# Shaping an antibody Fv against a PqqD family protein

The target, a PqqD family protein from Eubacteriales: MHMPNCFYIDGVKSLIFRQEENCYITFDPINLEFIRLNYIGAEILYCISLNMSYDKMVDYFIEKYCIESDIVKKDIIQFLDGYSCNVLIQEKLSELNFNTILGINI

The starting Fv, with its heavy chain (HC) and light chain (LC): VH: EVQLQQSGAELVRPGALVKLSCKASGFTIRYQFMHWVKQRPEQGLELIGWIFPQIGFTIYDPKFQDKASITADTSSNTAYLQLSSLTSEDTAVYYCARNPNSSSGYWGQGTTLTVSS VL: DIKMTQSPSSMSASLGESVTITCKASRDIDNFLSWYQQKPWKSPKTLIYYTDDLEDGVPSRFSGSGSGQDYSLTISSLESDDTATYYCLQLKALPFTFGSGTKLELK

In silico complex, binder last:
């Protein structure tokens, strides 16, 4: 899967992601600030923008990066828990079966 | 060759409405953060807001929320700034800019708006 | 609002010298800072974005540095074409704010 120059996640306030050399820039519409994301964080959000379920996302990262399942799951959870705009995508995360994993960690 | 060609100078009366244009060439505006910036003498530059044309998503600086409307037409590759209920405070040069915070930053030549009774 | 304090306001230098222009932000702007060159009666031209990344077509004698609140533009090996006013702009948070400018003249 190739990372695009731009992608977005729909919601009450849309989140837009634009590729730079080694990162993505996104706008935080709550705090009115720009944020830089590393490629892996942006890739997780891109998978969500494609409506990829949690289980499919885990399989995708295992295959692409040759990483153990438990490590992939921890990395996804840690990124989403630490992502400042995660409150804007909670409904989509629930639809994609992330809510049971994130709800446990809240 | 990247260019942003802005519409010509405007002289308008208070209370009127004006729509300024910014036509891009050498790239498509569809996937760009297209910004509008106001400059008054001795007041510096102020962001009005920006649009991401692919989905029509707009963000406004709070002081312009009730003054400005930013739109775009990807088929004509043109961004627009509409200003309403004009007052003398709206007399300024208005710039459009592409991605001023990233690797593809570019500025139009500016449009002078004069609001005079 | 984030205030940008740019210095010096003006300077003179000779061909081939190096000069440094500074901008200090009133709070951390996380490297979201750009540098512009403006010649009389011309639109601004982007030189550097995100602190130290050169815009395409900008000569490598221009360089940027800094972090947090403190940022610098350095012009090495000055050429006559470098006579202009230079501005910084913070692009971290709305409202975006410019420095007051530095007018550079060659002797």

Our site is mostly β-strand. It offers a largely nonpolar surface of C6, Y8, I16, I25, F27, L32, F34 and I35, along with charged R18, E20, E21, E33 and R36. Binder residues carry an HC or LC label, target residues carry none, and numbering runs sequentially along each chain. Every structure and binding effect here is computed, and nothing is measured.

## 1. HC Y31D/S104G

We begin with HC Y31, which rests on C6, and HC S104, which grazes R18. Predicted binding by this mutant resembles that of the starting design, which remains the current lead.

Neither new residue holds a contact, and HC Q54 leaves Y8. These contacts seem to matter little here.

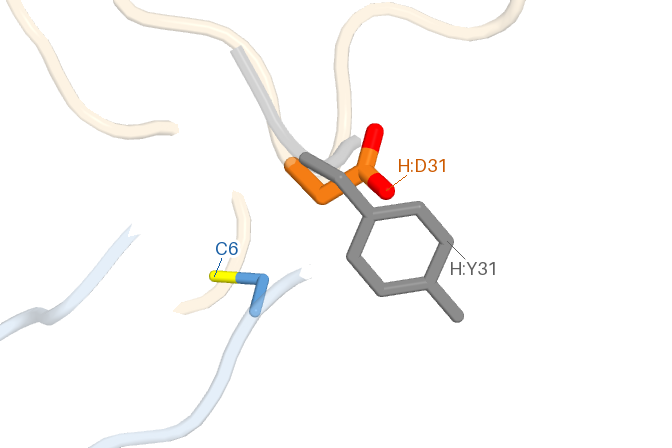
HC Y31D beside C6, with the old side chain gray, the new one orange and target residues blue. Here and below, any dashes link polar atoms that lie close in one sampled model; some don't hold up in repeat predictions, and the text doesn't count them.

## 2. LC L91G

LC L91, in CDR-L3, only brushes F34. Predicted binding with this swap improves, and the mutant becomes the current lead.

The glycine still just brushes F34, but LC F32 gains I25 while LC L94 loses L32. Removing bulk may let the neighboring loops settle differently.

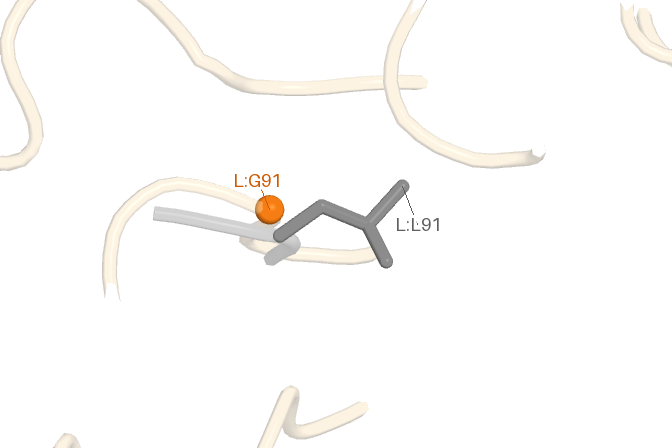
LC L91G, with no target residue near enough to draw.

## 3. LC K92A/F96L

LC K92 lies against E33 and hydrogen-bonds to the F34 backbone through both side chain and backbone. LC F96 presses on the F34 ring. The pair is predicted to be detrimental to binding, so we leave it behind.

Alanine keeps only the backbone bond, and leucine hardly reaches F34. Either loss could be responsible.

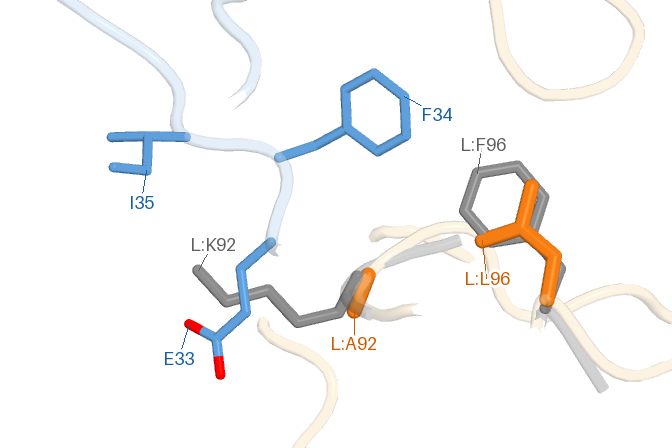
LC K92A/F96L with E33, F34 and I35.

## 4. HC Q54R, LC R27N

HC Q54 sits against Y8, and LC R27 forms a salt bridge with E33. With these swaps, the modelled interaction is undermined, and the current lead stays.

The new arginine keeps the Y8 contact and adds a hydrogen bond, while asparagine holds nothing. The lost salt bridge is a plausible cause, though untested alone.

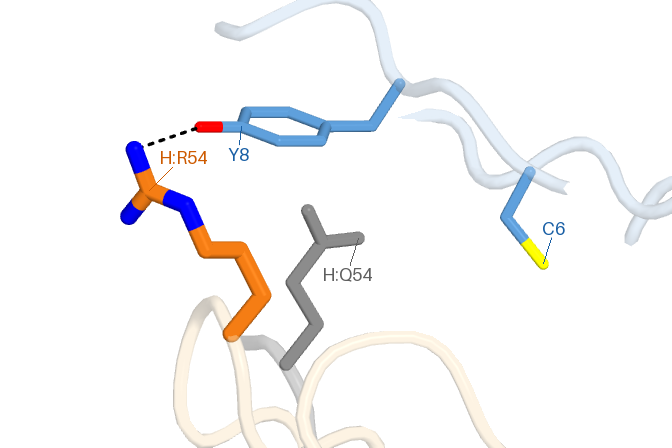
HC Q54R with C6 and Y8.

## 5. HC F57I

In CDR-H2, HC F57 covers I16 and F27. Following this swap, we expect the target to be bound about as well as by the current lead, which we keep.

Isoleucine only skims I16, so the full ring appears dispensable.

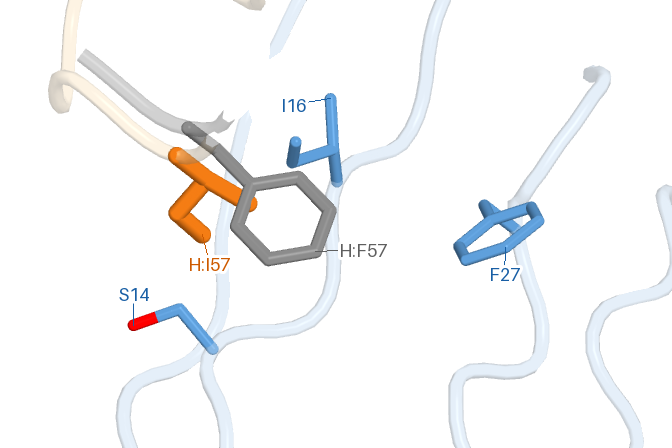
HC F57I with S14, I16 and F27.

## 6. LC Y49L

LC Y49 is a framework residue that hydrogen-bonds to E21. With leucine there, predicted binding is reduced, and we drop the swap.

Leucine makes no lasting contact. It lacks both the reach and the hydroxyl that probably suit tyrosine to this carboxylate.

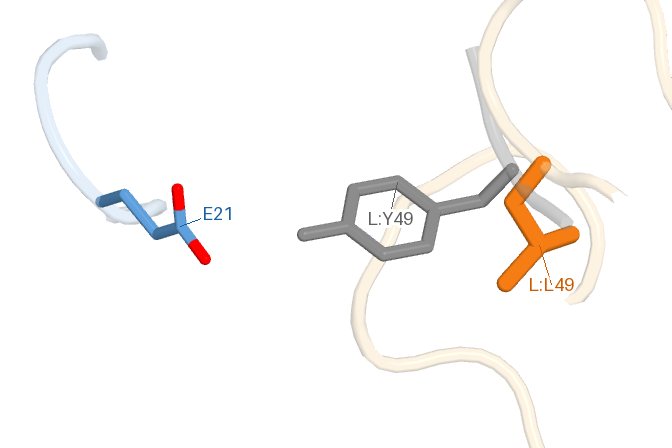
LC Y49L with E21.

## 7. HC S102K, LC L94V

HC S102, in CDR-H3, hydrogen-bonds to R18 and E20. LC L94 touches F27 and makes a backbone bond with L32. Predicted binding by this mutant surpasses that of the current lead, so both swaps go forward.

Valine preserves the leucine's contacts. The lysine lies on I25 and F34, presumably using its long hydrocarbon stem, and neighboring HC S103 picks up hydrogen bonds to R18. That rearrangement may explain the gain, but we cannot separate the swaps.

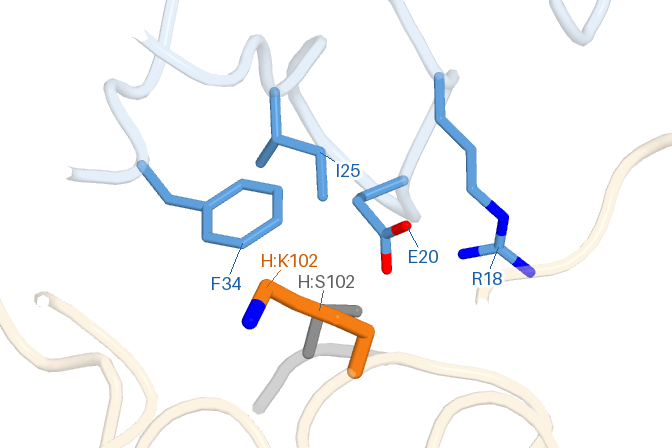
HC S102K with R18, E20, I25 and F34.

## 8. LC D53L/G91R

LC D53 has no stable target contact, and LC G91 just brushes F34. Predicted binding with this pair worsens sharply, and we discard it.

No reliable pose emerges, so we have no new contacts to read. Arginine may crowd a position where removing leucine helped, although LC D53L could contribute.

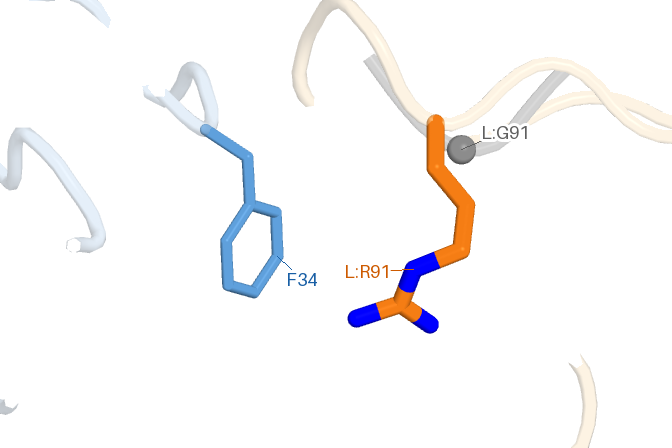
LC G91R near F34, laid onto the earlier design's pose.

## 9. HC I59L, LC A93I

HC I59 leans on F27, and LC A93 on E33. Together, the swaps are predicted to be highly detrimental to binding, and the current lead stands.

Again the pose is too uncertain to interpret. Shifted branching at one position or added bulk at the other might spoil a close fit.

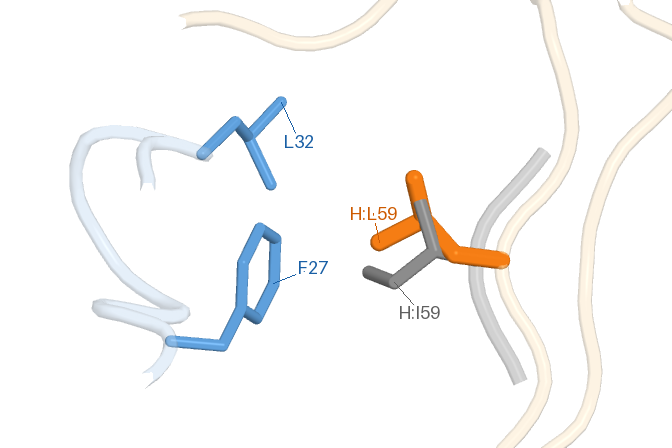
HC I59L with F27 and L32.

## 10. HC Y31D/N101D

We return to HC Y31, on C6, now with HC N101, which has no persistent contact. With these swaps, the modelled interaction is reinforced, and the mutant becomes the current lead.

HC D31 touches C6, and HC D101 still holds nothing, so contacts don't explain the gain. Added negative charge might complement R18 from a distance.

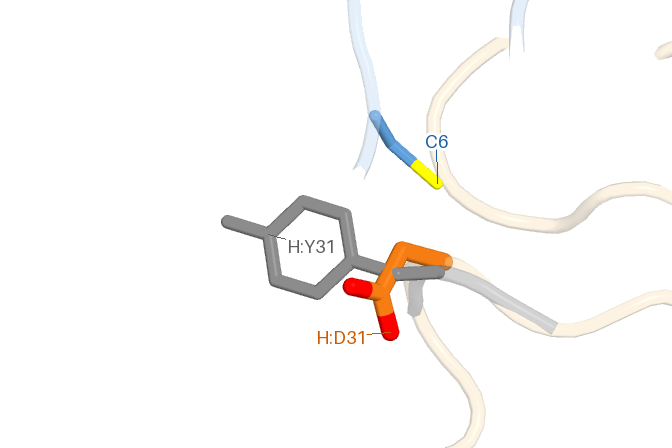
HC Y31D with C6.

## 11. HC F33L/S103Y

HC F33 rests against R18 and F34. HC S103 hydrogen-bonds to R18 and E20 through both backbone and side chain. Following these swaps, we expect the target to be bound far worse than by the current lead, so neither is kept.

Leucine only grazes its partners, and tyrosine loses the serine's whole network. LC D30 also lets go of R36, and LC V94 no longer nestles against L32. The damage seems to spread across both chains.

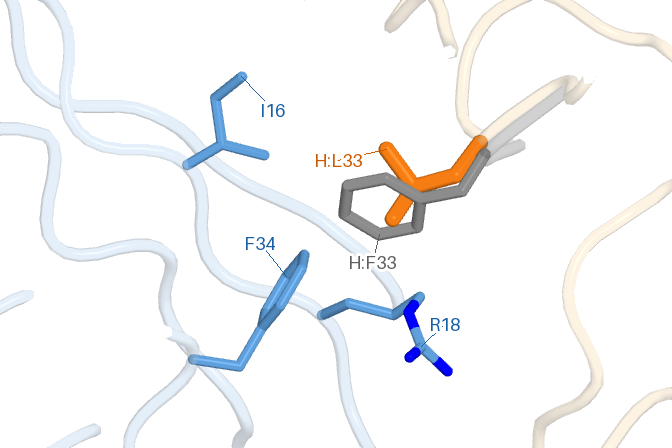
HC F33L with I16, R18 and F34.

## 12. LC D30A

LC D30, in CDR-L1, makes a salt bridge and a backbone hydrogen bond with R36. With alanine there, predicted binding is maintained, and the current lead is unchanged.

Both interactions vanish at no evident cost. A salt bridge can be worth little when water serves its partners about as well.

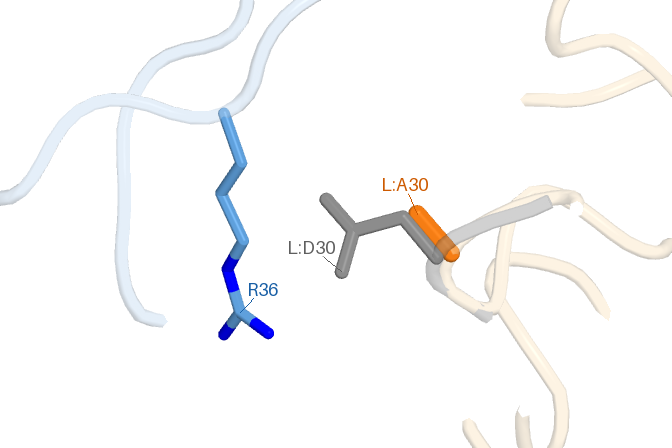
LC D30A with R36.

## 13. HC Q54M, LC D30T

HC Q54 lies on Y8, and LC D30 pairs with R36. Predicted binding by this mutant surpasses that of the current lead, and we carry both swaps forward.

Methionine stays on Y8, threonine releases R36, and LC Y49 regains its bond to E21. A flexible, nonpolar side chain plausibly suits the Y8 ring, though this swap is never tested alone.

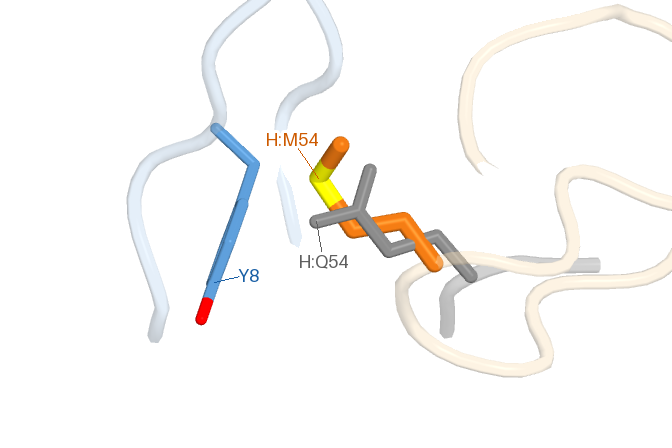
HC Q54M with Y8.

## 14. HC D31Y/F33L

HC D31 touches C6, while HC F33 now spans I16, R18 and F34. Predicted binding with this pair worsens greatly, and we keep the current lead.

Tyrosine still reaches C6, but leucine retains only F34. HC F57 loses I16, and HC S103 loses a bond to R18. HC F33L now appears in two large predicted drops, suggesting that the ring matters, though both times it has company.

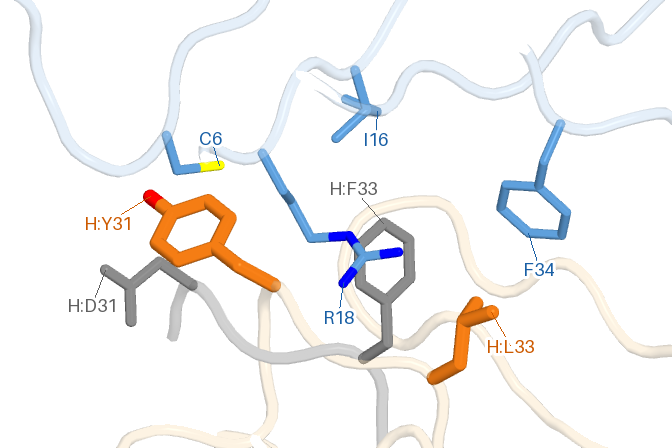
HC D31Y/F33L with C6, I16, R18 and F34.

## 15. HC K102S/S103G

HC K102 lies across I25 and F34, and HC S103 bonds to R18 and E20. These swaps are predicted to be strongly detrimental to binding, so we set them aside.

The restored serine bonds to E20, which glycine scarcely touches. HC N99 meets R18 and HC D101 forms a salt bridge with it, while LC A93 and LC V94 lose packing on E33 and L32. The new contacts apparently cannot replace the old arrangement.

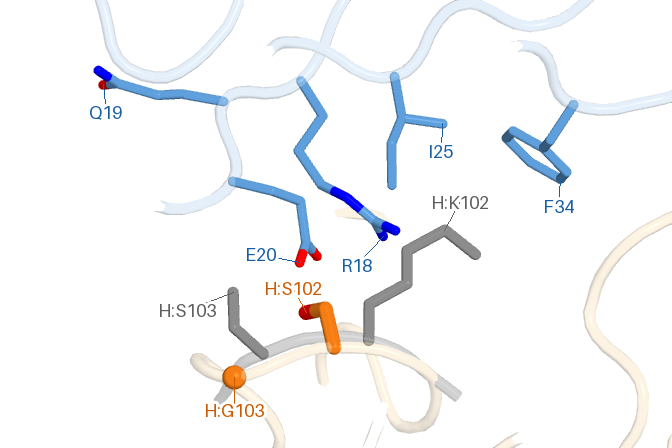
HC K102S/S103G with R18, Q19, E20, I25 and F34.

## 16. HC I55K/S103L

HC I55 bridges Y8 and I16, and HC S103 holds R18 and E20. With these swaps, the modelled interaction is badly undermined, and the current lead stays.

Lysine keeps only Y8. Leucine rests on E20 and keeps the backbone bond to it, but loses R18. Each swap plausibly mismatches its surroundings, one putting charge by a greasy patch and the other grease among charges.

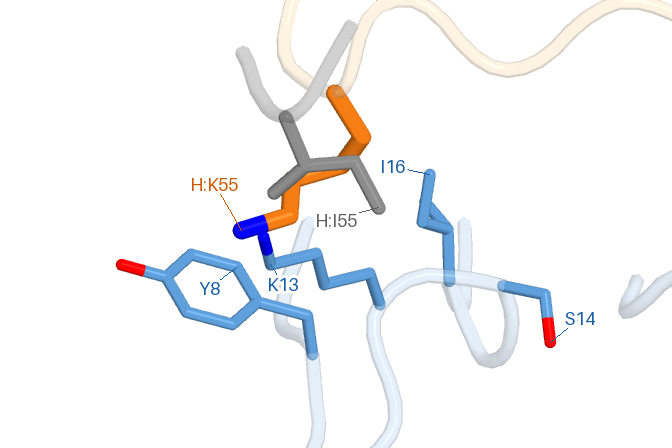
HC I55K with Y8, K13, S14 and I16.

## 17. LC Y50R

LC Y50, in CDR-L2, lies against R36. Following this swap, we expect the target to be bound much worse than by the current lead, and it goes no further.

Arginine turns to form salt bridges with E20 and E21, while HC D31 and LC T30 gain backbone bonds to R18 and R36. However, HC S103 loses its bonds to R18 and its backbone bond to E20. The new bridges probably come at the expense of better interactions.

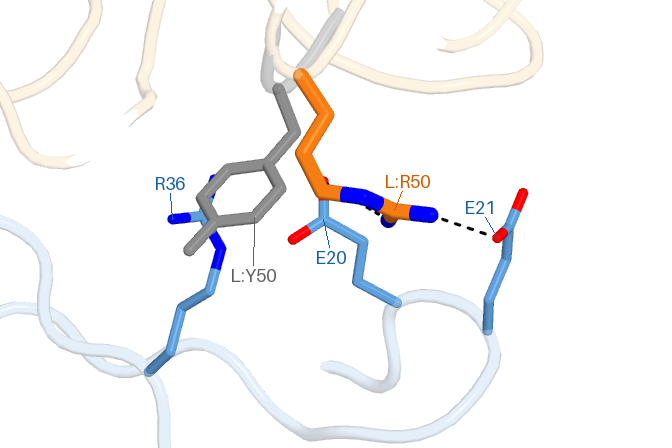
LC Y50R with E20, E21 and R36.

## 18. HC S103E, LC K92Y

HC S103 bonds to R18 and E20, while LC K92 lies on E33 and bonds to the F34 backbone. With this pair applied, predicted binding is greatly reduced, and we keep neither swap.

Glutamate makes bonds involving the backbone at E20 and E21, but loses R18 and sits close to both acids, which likely repel it. Tyrosine bonds to E33 but gives up the side-chain bond to F34. HC Q32 gains R18 and LC D53 gains R36, while LC Y49 loses E21 and LC A93 loses E33.

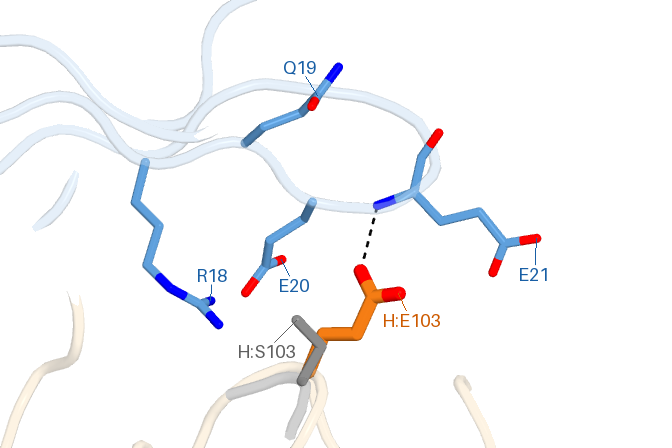
HC S103E with R18, Q19, E20 and E21.

## What this target wants from a binder

The best design overall is mutant 13, carrying HC Y31D/Q54M/N101D/S102K and LC D30T/L91G/L94V. It has a confidently modelled interface and is predicted to bind far better than the start.

Its sequence: VH: EVQLQQSGAELVRPGALVKLSCKASGFTIRDQFMHWVKQRPEQGLELIGWIFPMIGFTIYDPKFQDKASITADTSSNTAYLQLSSLTSEDTAVYYCARNPDKSSGYWGQGTTLTVSS VL: DIKMTQSPSSMSASLGESVTITCKASRDITNFLSWYQQKPWKSPKTLIYYTDDLEDGVPSRFSGSGSGQDYSLTISSLESDDTATYYCLQGKAVPFTFGSGTKLELK

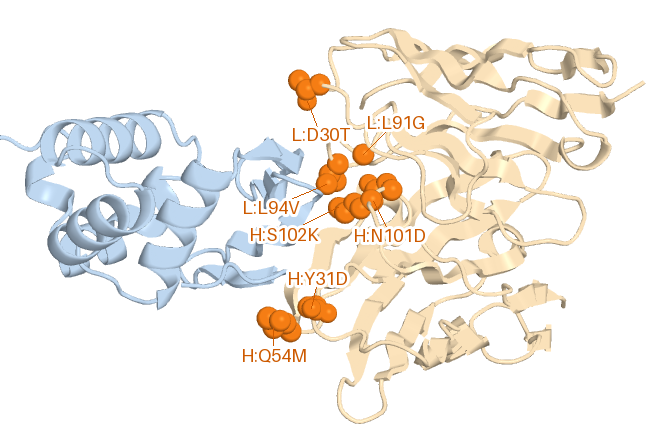
The whole final complex, with the target pale blue, the binder pale orange and side chains that differ from the start as orange spheres.

The predictions favor broad nonpolar coverage of the strands. Aromatic HC F33, HC W50, LC F32 and LC F96 surround F34, joined by the long stem of HC K102. HC F52, HC M54 and HC I55 cover C6, Y8 and I16, while HC I59 and LC V94 meet F27. Glycine is favored at LC 91.

At the charged positions, they favor well-placed polar groups: a small serine at HC 103 for R18 and E20, tyrosines at LC 49 and LC 50 for E21 and R36, and LC R27 and LC K92 by E33, with backbone bonds from CDR-L3 to L32 and F34. The ring at HC 57 and the salt bridge at LC 30 look optional.

They argue against shrinking HC F33, replacing HC S103, or adding charge at HC 55 or bulk at LC 91, though those lessons come from paired swaps. Single swaps warn directly against leucine at LC 49 and arginine at LC 50, where new salt bridges accompany much weaker predicted binding.